# Minibinder variants against the ribonuclease P protein component

The target is the ribonuclease P protein component from Selenomonadales.

Target sequence: MCSVLSLKKSDKLRKNKSFQAVYKGGKSVSNRLLVLYMLPNQSNSNKIGFAAGKKLGNAVVRNRVKRMMREVFRLNRDKLPHGYDFILVGRKPVVEVKTQEVASAFLNLCGRMFRTNAERQ

Starting binder sequence: QEKNEVFELPQRDANYLLIGLILEDEVDENAPKSEQERLYKLISDGIKKLMEKNGASPLAFDIYKDLVE

Here is the predicted structure of the unmutated complex.
């Protein structure tokens, strides 16, 4: 049965079309723990997908990684600009860290992706 | 401590990695495990060959190793 439901399916990117839209265009940044993909969309809401490749470990490990990333997104979605689709991908070192470290890594990527307000002024 | 380590990926390289993840997600979890393993290997080998053929950056290969092998 489906085990990943803390976000509603409408908040998750649909596997085929939303991922293909990110593939055709977008921007990506990475650090040691994560890869973040971002694409402007034509709506006023954000959608997000979470990915953990099969080589990170078994299903228990991969589901834990997705759960950490989902929690970090949920707690920080108000800090993100609206109108973007995101994909968050866990890199191998992420299996050894706690959610707070994932949060720091996520916000670090967001800062690079959106540039700081000081740099814009 | 802000000495690292956020970097942009060339978008083509990032897209190869994303394609690999999408294809892995298409593998039928109800198929025999040997068929699942065969398809995962086919996907990982195929993505690696595409990245090699198209000269993907060393950073993309580092991430590939984390994700698919």
């Amino acid at each position: 049965m489906c085990s990943v439901l803390s976000l509603k399916k409408s908040d998750k990117l649909r596997k085929n079309k939303s991922f293909q839209a990110v593939y055709k265009g977008g921007k990506s940044v990475s650090n040691r723990l994560l890869v973040l993909y971002m694409l402007p969309n034509q709506s006023n809401s954000n959608k997000i997908g979470f990915a953990a490749g099969k080589k990170l470990g078994n299903a228990v490990v991969r589901n834990r990684v997705k759960r950490m990333m989902r929690e970090v997104f949920r707690l920080n979605r108000d800090k993100l600009p609206h109108g973007y689709d995101f994909i968050l991908v866990g890199r191998k070192p992420v299996v050894e860290v706690k959610t707070q470290e994932v949060a720091s890594a996520f916000l670090n990527l967001c800062g690079r992706m959106f540039r700081t307000n000081a740099e814009r002024q | 401590q802000e000495k690292n380590e956020v970097f942009e990926l060339p978008q083509r390289d990032a897209n190869y990695l994303l394609i690999g993840l999408i294809l892995e997600d298409e593998v039928d979890e109800n198929a025999p495990k040997s068929e699942q393993e065969r398809l995962y290997k086919l996907i990982s080998d195929g993505i690696k060959k595409l990245m090699e053929k198209n000269g993907a950056s060393p950073l993309a290969f580092d991430i590939y190793k984390d994700l698919v092998e």

All structures and effects described here are computed predictions, not measurements.

1. Leu21Val leaves computed binding about level with the starting design, which is the first reference. Leu21, in the binder's first helix, rests against target Val89, whereas the shorter valine only grazes that residue and target Ala51, Ala52 and Gly53. Binder Tyr40 also loses its hydrogen bond to target Lys54. The looser fit seems tolerated, but the mutation is not kept.

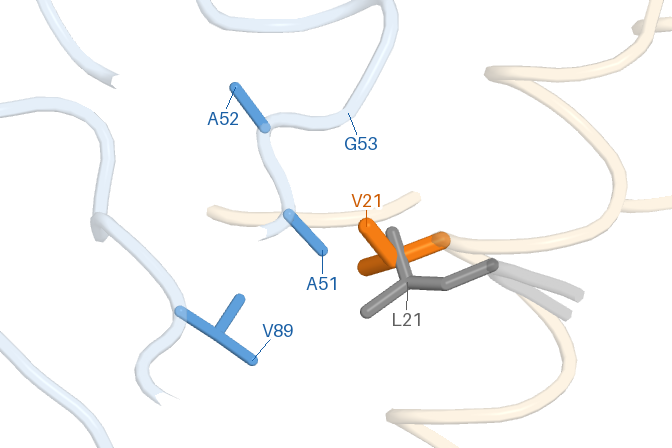
Leu21Val is shown with the old side chain in gray, the new one in orange, and target Ala51, Ala52, Gly53 and Val89 in blue. Only one of the repeated predictions is pictured each time, with dashes for its possible hydrogen bonds; the text counts only contacts that most of the models share.

2. With Ile19Leu and Asp25Gly together, computed binding goes down. In the reference's first helix, Ile19 lies against target Tyr23 and Asp25 forms a salt bridge with target Lys15. The candidate cannot be placed reliably on the target. Glycine removes a charge and may loosen the helix, while leucine reshapes a nonpolar contact, so either could be responsible.

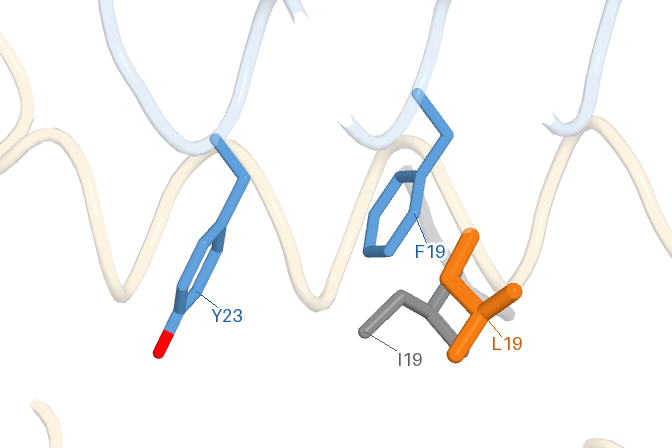
Ile19Leu is shown with target Phe19 and Tyr23.

3. Leu21Lys and Leu67Arg have a strongly negative predicted effect. The two leucines reach target Val89 from the binder's first and third helices. The candidate's pose is uncertain, but placing two positive charges at a nonpolar spot near target Lys54 and Lys55 is plausibly costly. Their separate effects are unknown.

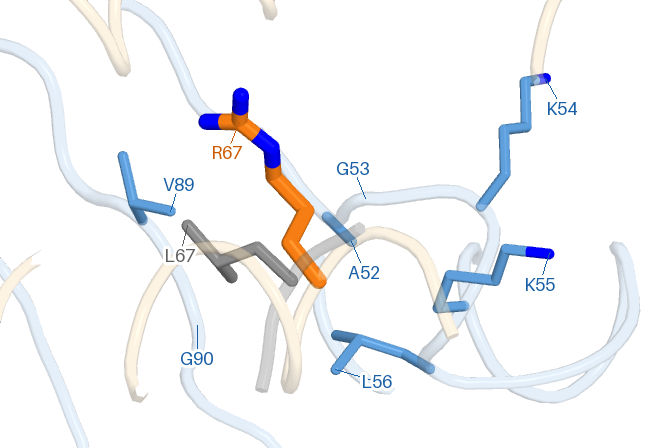
Leu67Arg is overlaid on the reference pose, with target Ala52 through Leu56, Val89 and Gly90.

4. Tyr40Gln makes little difference to computed binding. Tyr40, in the binder's second helix, lies along target Lys54 and hydrogen bonds to it, while glutamine hardly reaches it. The backbone of binder Lys65 gains a hydrogen bond to target Lys55, which may compensate, or the tyrosine contact may matter little. The reference stays.

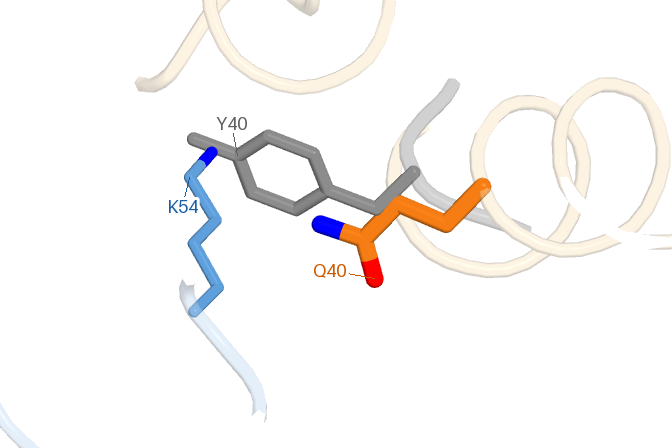
Tyr40Gln is shown beside target Lys54.

5. For Asp62Gln, the predicted effect is roughly neutral. Both side chains only brush target Arg91 from the third helix, which suggests that the negative charge contributes little here. Binder Ile19 loses its contact with target Tyr23 at no evident cost. The mutation is not kept.

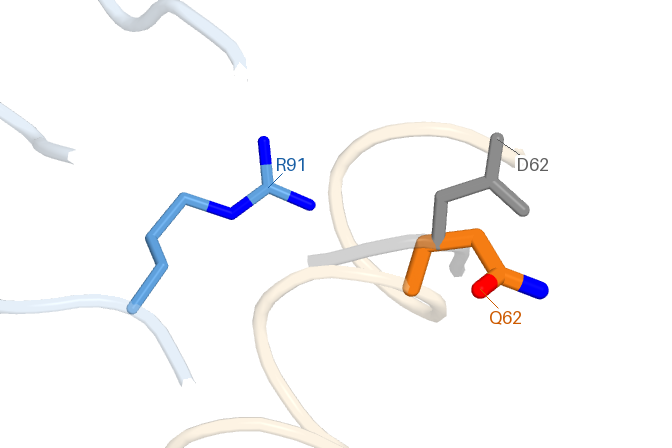
Asp62Gln is shown beside target Arg91.

6. Leu9Ile sends computed binding up sharply. This binder loop residue keeps its backbone hydrogen bond to the backbone of target Ser28, and isoleucine adds close contacts with Ser28 and Ser30 on that strand. Its β-branched side chain favors an extended backbone, which may suit pairing with a strand. Binder Tyr40 loses its hydrogen bond to target Lys54. This candidate becomes the reference.

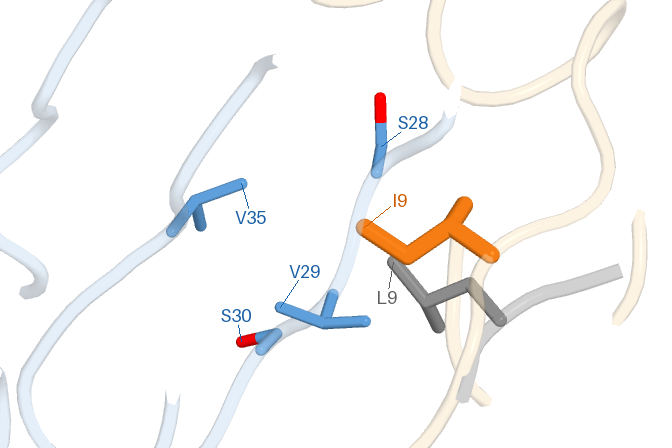
Leu9Ile is shown with target Ser28, Val29, Ser30 and Val35.

7. When Phe7Ile and Val27Leu are combined, computed binding goes far down. Both sit in binder loops: Phe7 pairs its backbone with that of target Ser30, and Val27 has no persistent target contact. The candidate has no dependable pose, so contacts cannot show which mutation does the damage.

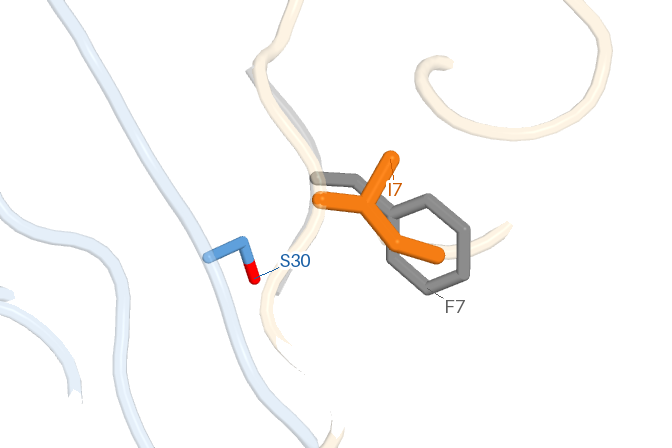
Phe7Ile is shown beside target Ser30.

8. Phe7Tyr leaves computed binding essentially unchanged. Tyrosine retains the backbone pairing with target Ser30, settles against target Ser30 and Asn31, and hydrogen bonds to target Arg91. Binder Gln11 also gains hydrogen bonding to target Ser28, and binder Asn15 meets target Val22. The added contacts bring no clear benefit, and the reference keeps phenylalanine.

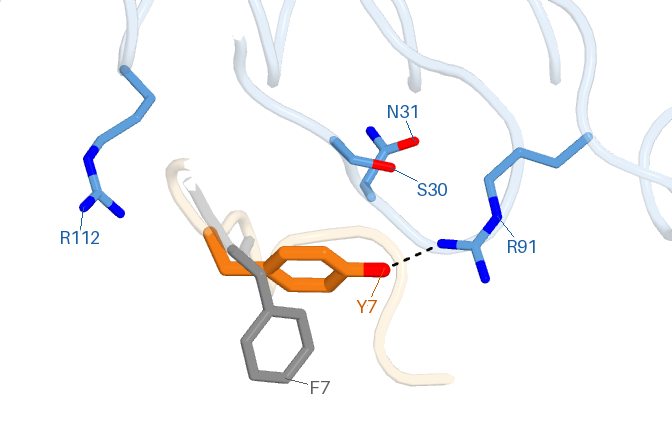
Phe7Tyr is shown with target Ser30, Asn31, Arg91 and Arg112.

9. The predicted effect of Asp66Gly is strongly negative. Asp66, in the binder's third helix, sits against target Arg91 and Lys92 and forms a salt bridge with the arginine. With glycine, no reliable pose emerges. Losing the charge pair is a likely cause, and glycine may also weaken the helix.

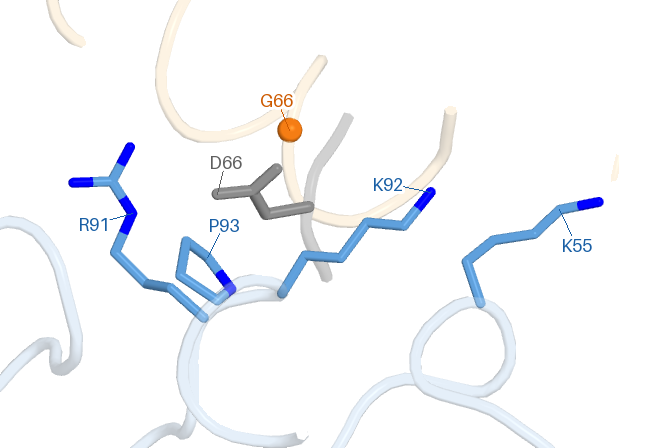
Asp66Gly is shown with target Lys55, Arg91, Lys92 and Pro93.

10. Val27Leu alone takes computed binding down steeply. Neither side chain holds a steady contact with the target, and although binder Tyr40 slips off target Lys54, the contacts do not explain so large a drop. The binder's loop may need valine to hold its shape. This mutation could account for candidate 7, leaving the effect of Phe7Ile unknown.

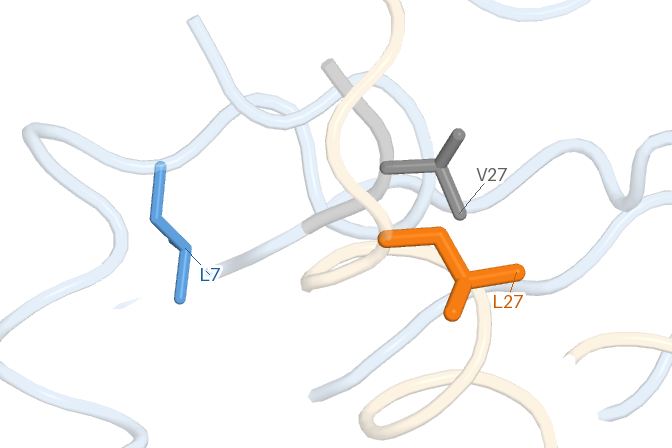
Val27Leu is shown with target Leu7.

11. Gln11Thr has a large negative predicted effect. From the binder's first helix, glutamine leans on target Tyr23 and hydrogen bonds to the target backbone at Tyr23 and Lys24. Threonine bonds to the backbone of target Gly26 instead, while binder Ile9 trades its packing against target Ser28 for further hydrogen bonding. A short, β-branched side chain may fit this helix poorly and disturb the neighboring loop.

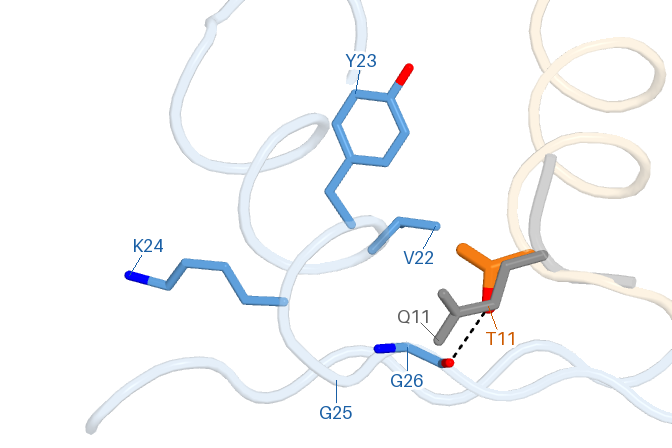
Gln11Thr is shown with the target segment from Val22 to Gly26.

12. With Ile63Glu, computed binding goes down by a wide margin. Ile63, in the binder's third helix, makes only glancing contact with target Ser30, Val35 and Arg91, and the candidate's placement is uncertain. Despite the nearby arginine, a carboxylate may be costly to bury beside the valine. Light contact does not mean that a position is free to vary.

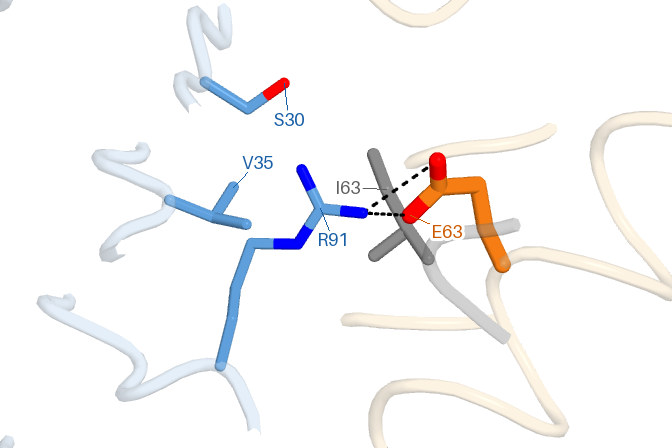
Ile63Glu is shown with target Ser30, Val35 and Arg91.

13. Phe7Tyr and Asn15Ala together have a strongly positive predicted effect. Binder Tyr7 keeps the backbone pairing with target Ser30. In the first helix, Asn15 only skims target Tyr23, whereas alanine nestles against target Val22 and Tyr23. Binder Ile19 and Ile63 gain contacts with target Phe19 and Ser30, respectively. Since Phe7Tyr alone is neutral, the small, nonpolar, helix-favoring alanine probably drives the gain, though the two may cooperate. Both mutations pass into the new reference.

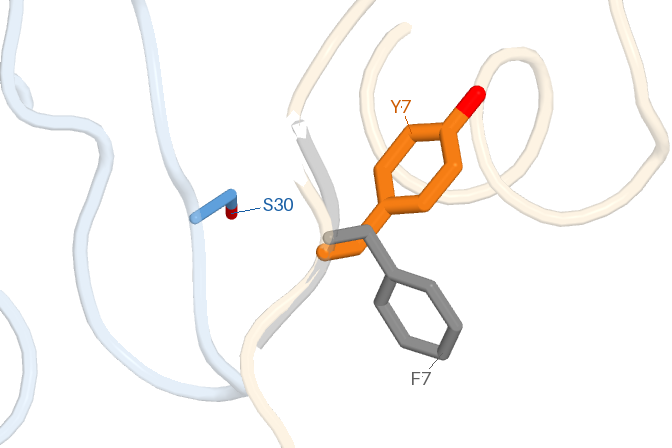
Phe7Tyr is shown beside target Ser30.

14. For Ala15Leu with Tyr16Phe, computed binding goes down. Leucine reaches target Phe19 as well as Val22 and Tyr23, while the adjacent phenylalanine gives up a faint contact with target Tyr23. Binder Leu18 gains contact with target Phe19, but binder Glu8 and Arg12 leave target Val29 and Tyr23, and the salt bridge from binder Glu29 to target Lys54 breaks. The bulkier leucine may shift the helix, although neither mutation is tested alone.

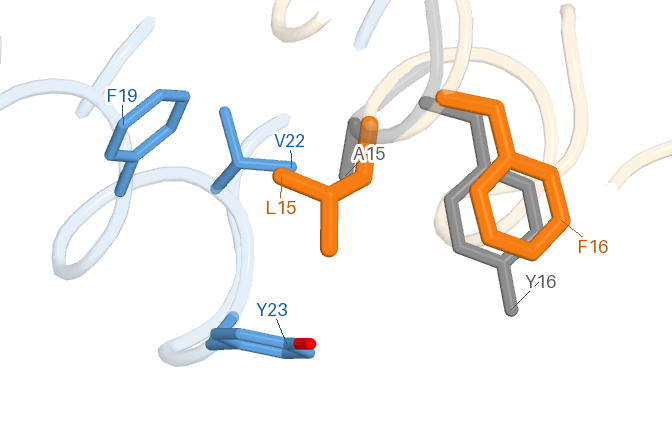
Ala15Leu and Tyr16Phe are shown with target Phe19, Val22 and Tyr23.

15. Ala15Gly has a negative predicted effect. Without its methyl group, the residue scarcely meets target Val22 and Tyr23. Binder Val6 and Tyr7 gain contacts, while binder Glu8, Arg12 and Ile63 lose some. The result supports the idea that alanine both fills a small space and steadies the helix.

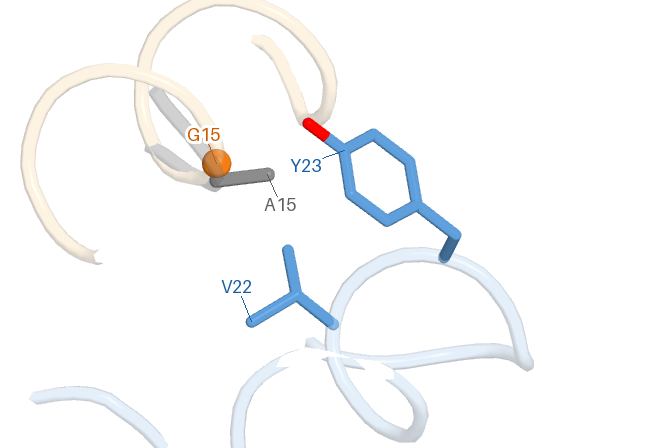
Ala15Gly is shown with target Val22 and Tyr23.

16. Asp66Ser brings computed binding down sharply. Serine still touches and hydrogen bonds to target Arg91, and its backbone bonds to that of target Lys92, but the salt bridge is gone. Binder Arg12 and Ala15 also lose contact with target Tyr23 and Val22, respectively. Taken with Asp66Gly, this suggests that the negative charge matters and that a neutral hydrogen bond cannot replace it.

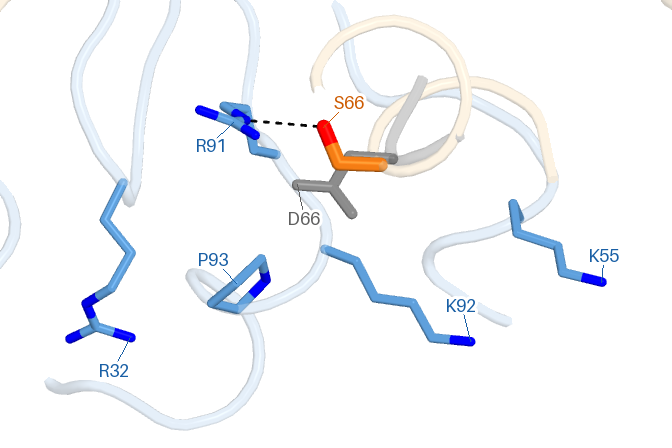
Asp66Ser is shown with target Arg32, Lys55, Arg91, Lys92 and Pro93.

17. With Gln11His, computed binding holds about steady. In the current reference, glutamine hydrogen bonds to the backbone of target Gly26. Histidine bonds to the backbone of target Tyr23 and rests on target Gly25, and binder Tyr16 gains contact with target Tyr23. Unlike threonine, both residues offer a polar group without β-branching, which may matter more than the exact partner. The reference keeps glutamine.

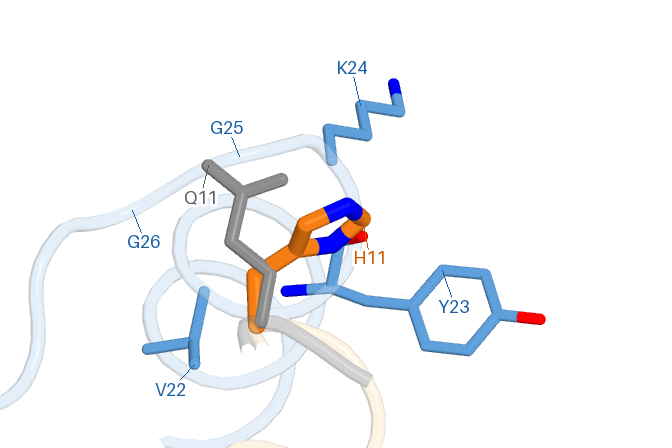
Gln11His is shown with the target segment from Val22 to Gly26.

18. The predicted effect of Glu8Trp is negative. In the binder's loop, glutamate lies against target Lys27 and Val29, and tryptophan extends this to target Arg112 and Met113. Binder Val6 and Ile9 also gain contacts, though binder Ile63 leaves target Ser30. A negative charge near the lysine and arginine may be worth more than the larger surface. The mutation is not kept.

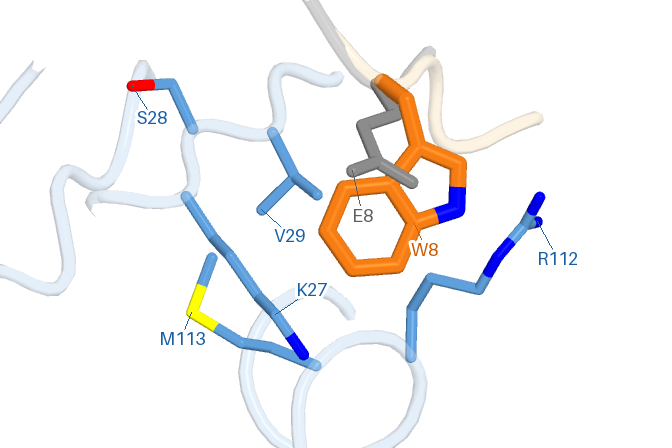
Glu8Trp is shown with target Lys27, Ser28, Val29, Arg112 and Met113.

The best design overall is candidate 13, which carries Phe7Tyr, Leu9Ile and Asn15Ala. Its computed binding is far above that of the starting design, and its interface is predicted with confidence.

Final binder sequence: QEKNEVYEIPQRDAAYLLIGLILEDEVDENAPKSEQERLYKLISDGIKKLMEKNGASPLAFDIYKDLVE

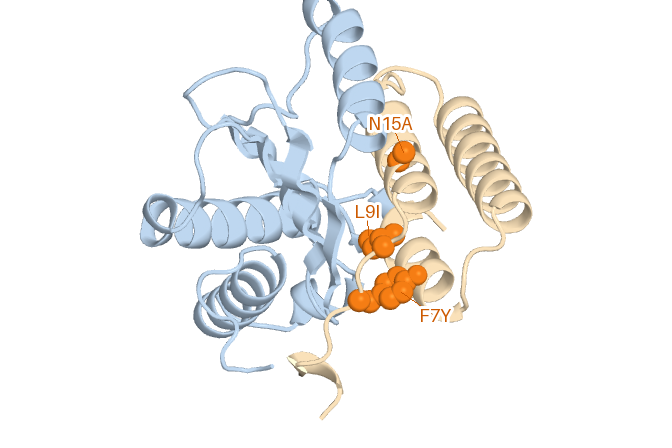
The whole final complex is shown with the target in pale blue, the binder in pale orange, and the side chains that differ from the start as orange spheres.

The predictions favor a binder whose loop pairs with the target strand at Ser28 and Ser30 through the backbone of positions 9 and 7. Isoleucine is preferred to leucine at 9, phenylalanine and tyrosine serve about equally at 7, and glutamate is preferred to tryptophan at 8. In the first helix, they favor alanine at 15 against target Val22 and Tyr23, and glutamine or histidine at 11. In the third helix, they favor aspartate at 66, paired with target Arg91. Nonpolar side chains complete the modelled interface, with binder Leu18 on target Tyr37 and Ile87, binder Leu21 and Leu67 on target Val89, and binder Ile63 by target Ser30 and Arg91.

The predictions tolerate valine at binder position 21 and glutamine at 40 or 62. They argue against removing the charge at 66, placing glutamate at 63, or putting positive charges at 21 and 67 together. They also disfavor threonine at 11, glycine and possibly bulky residues at 15, and leucine at 27, even though that position has no steady contact with the target.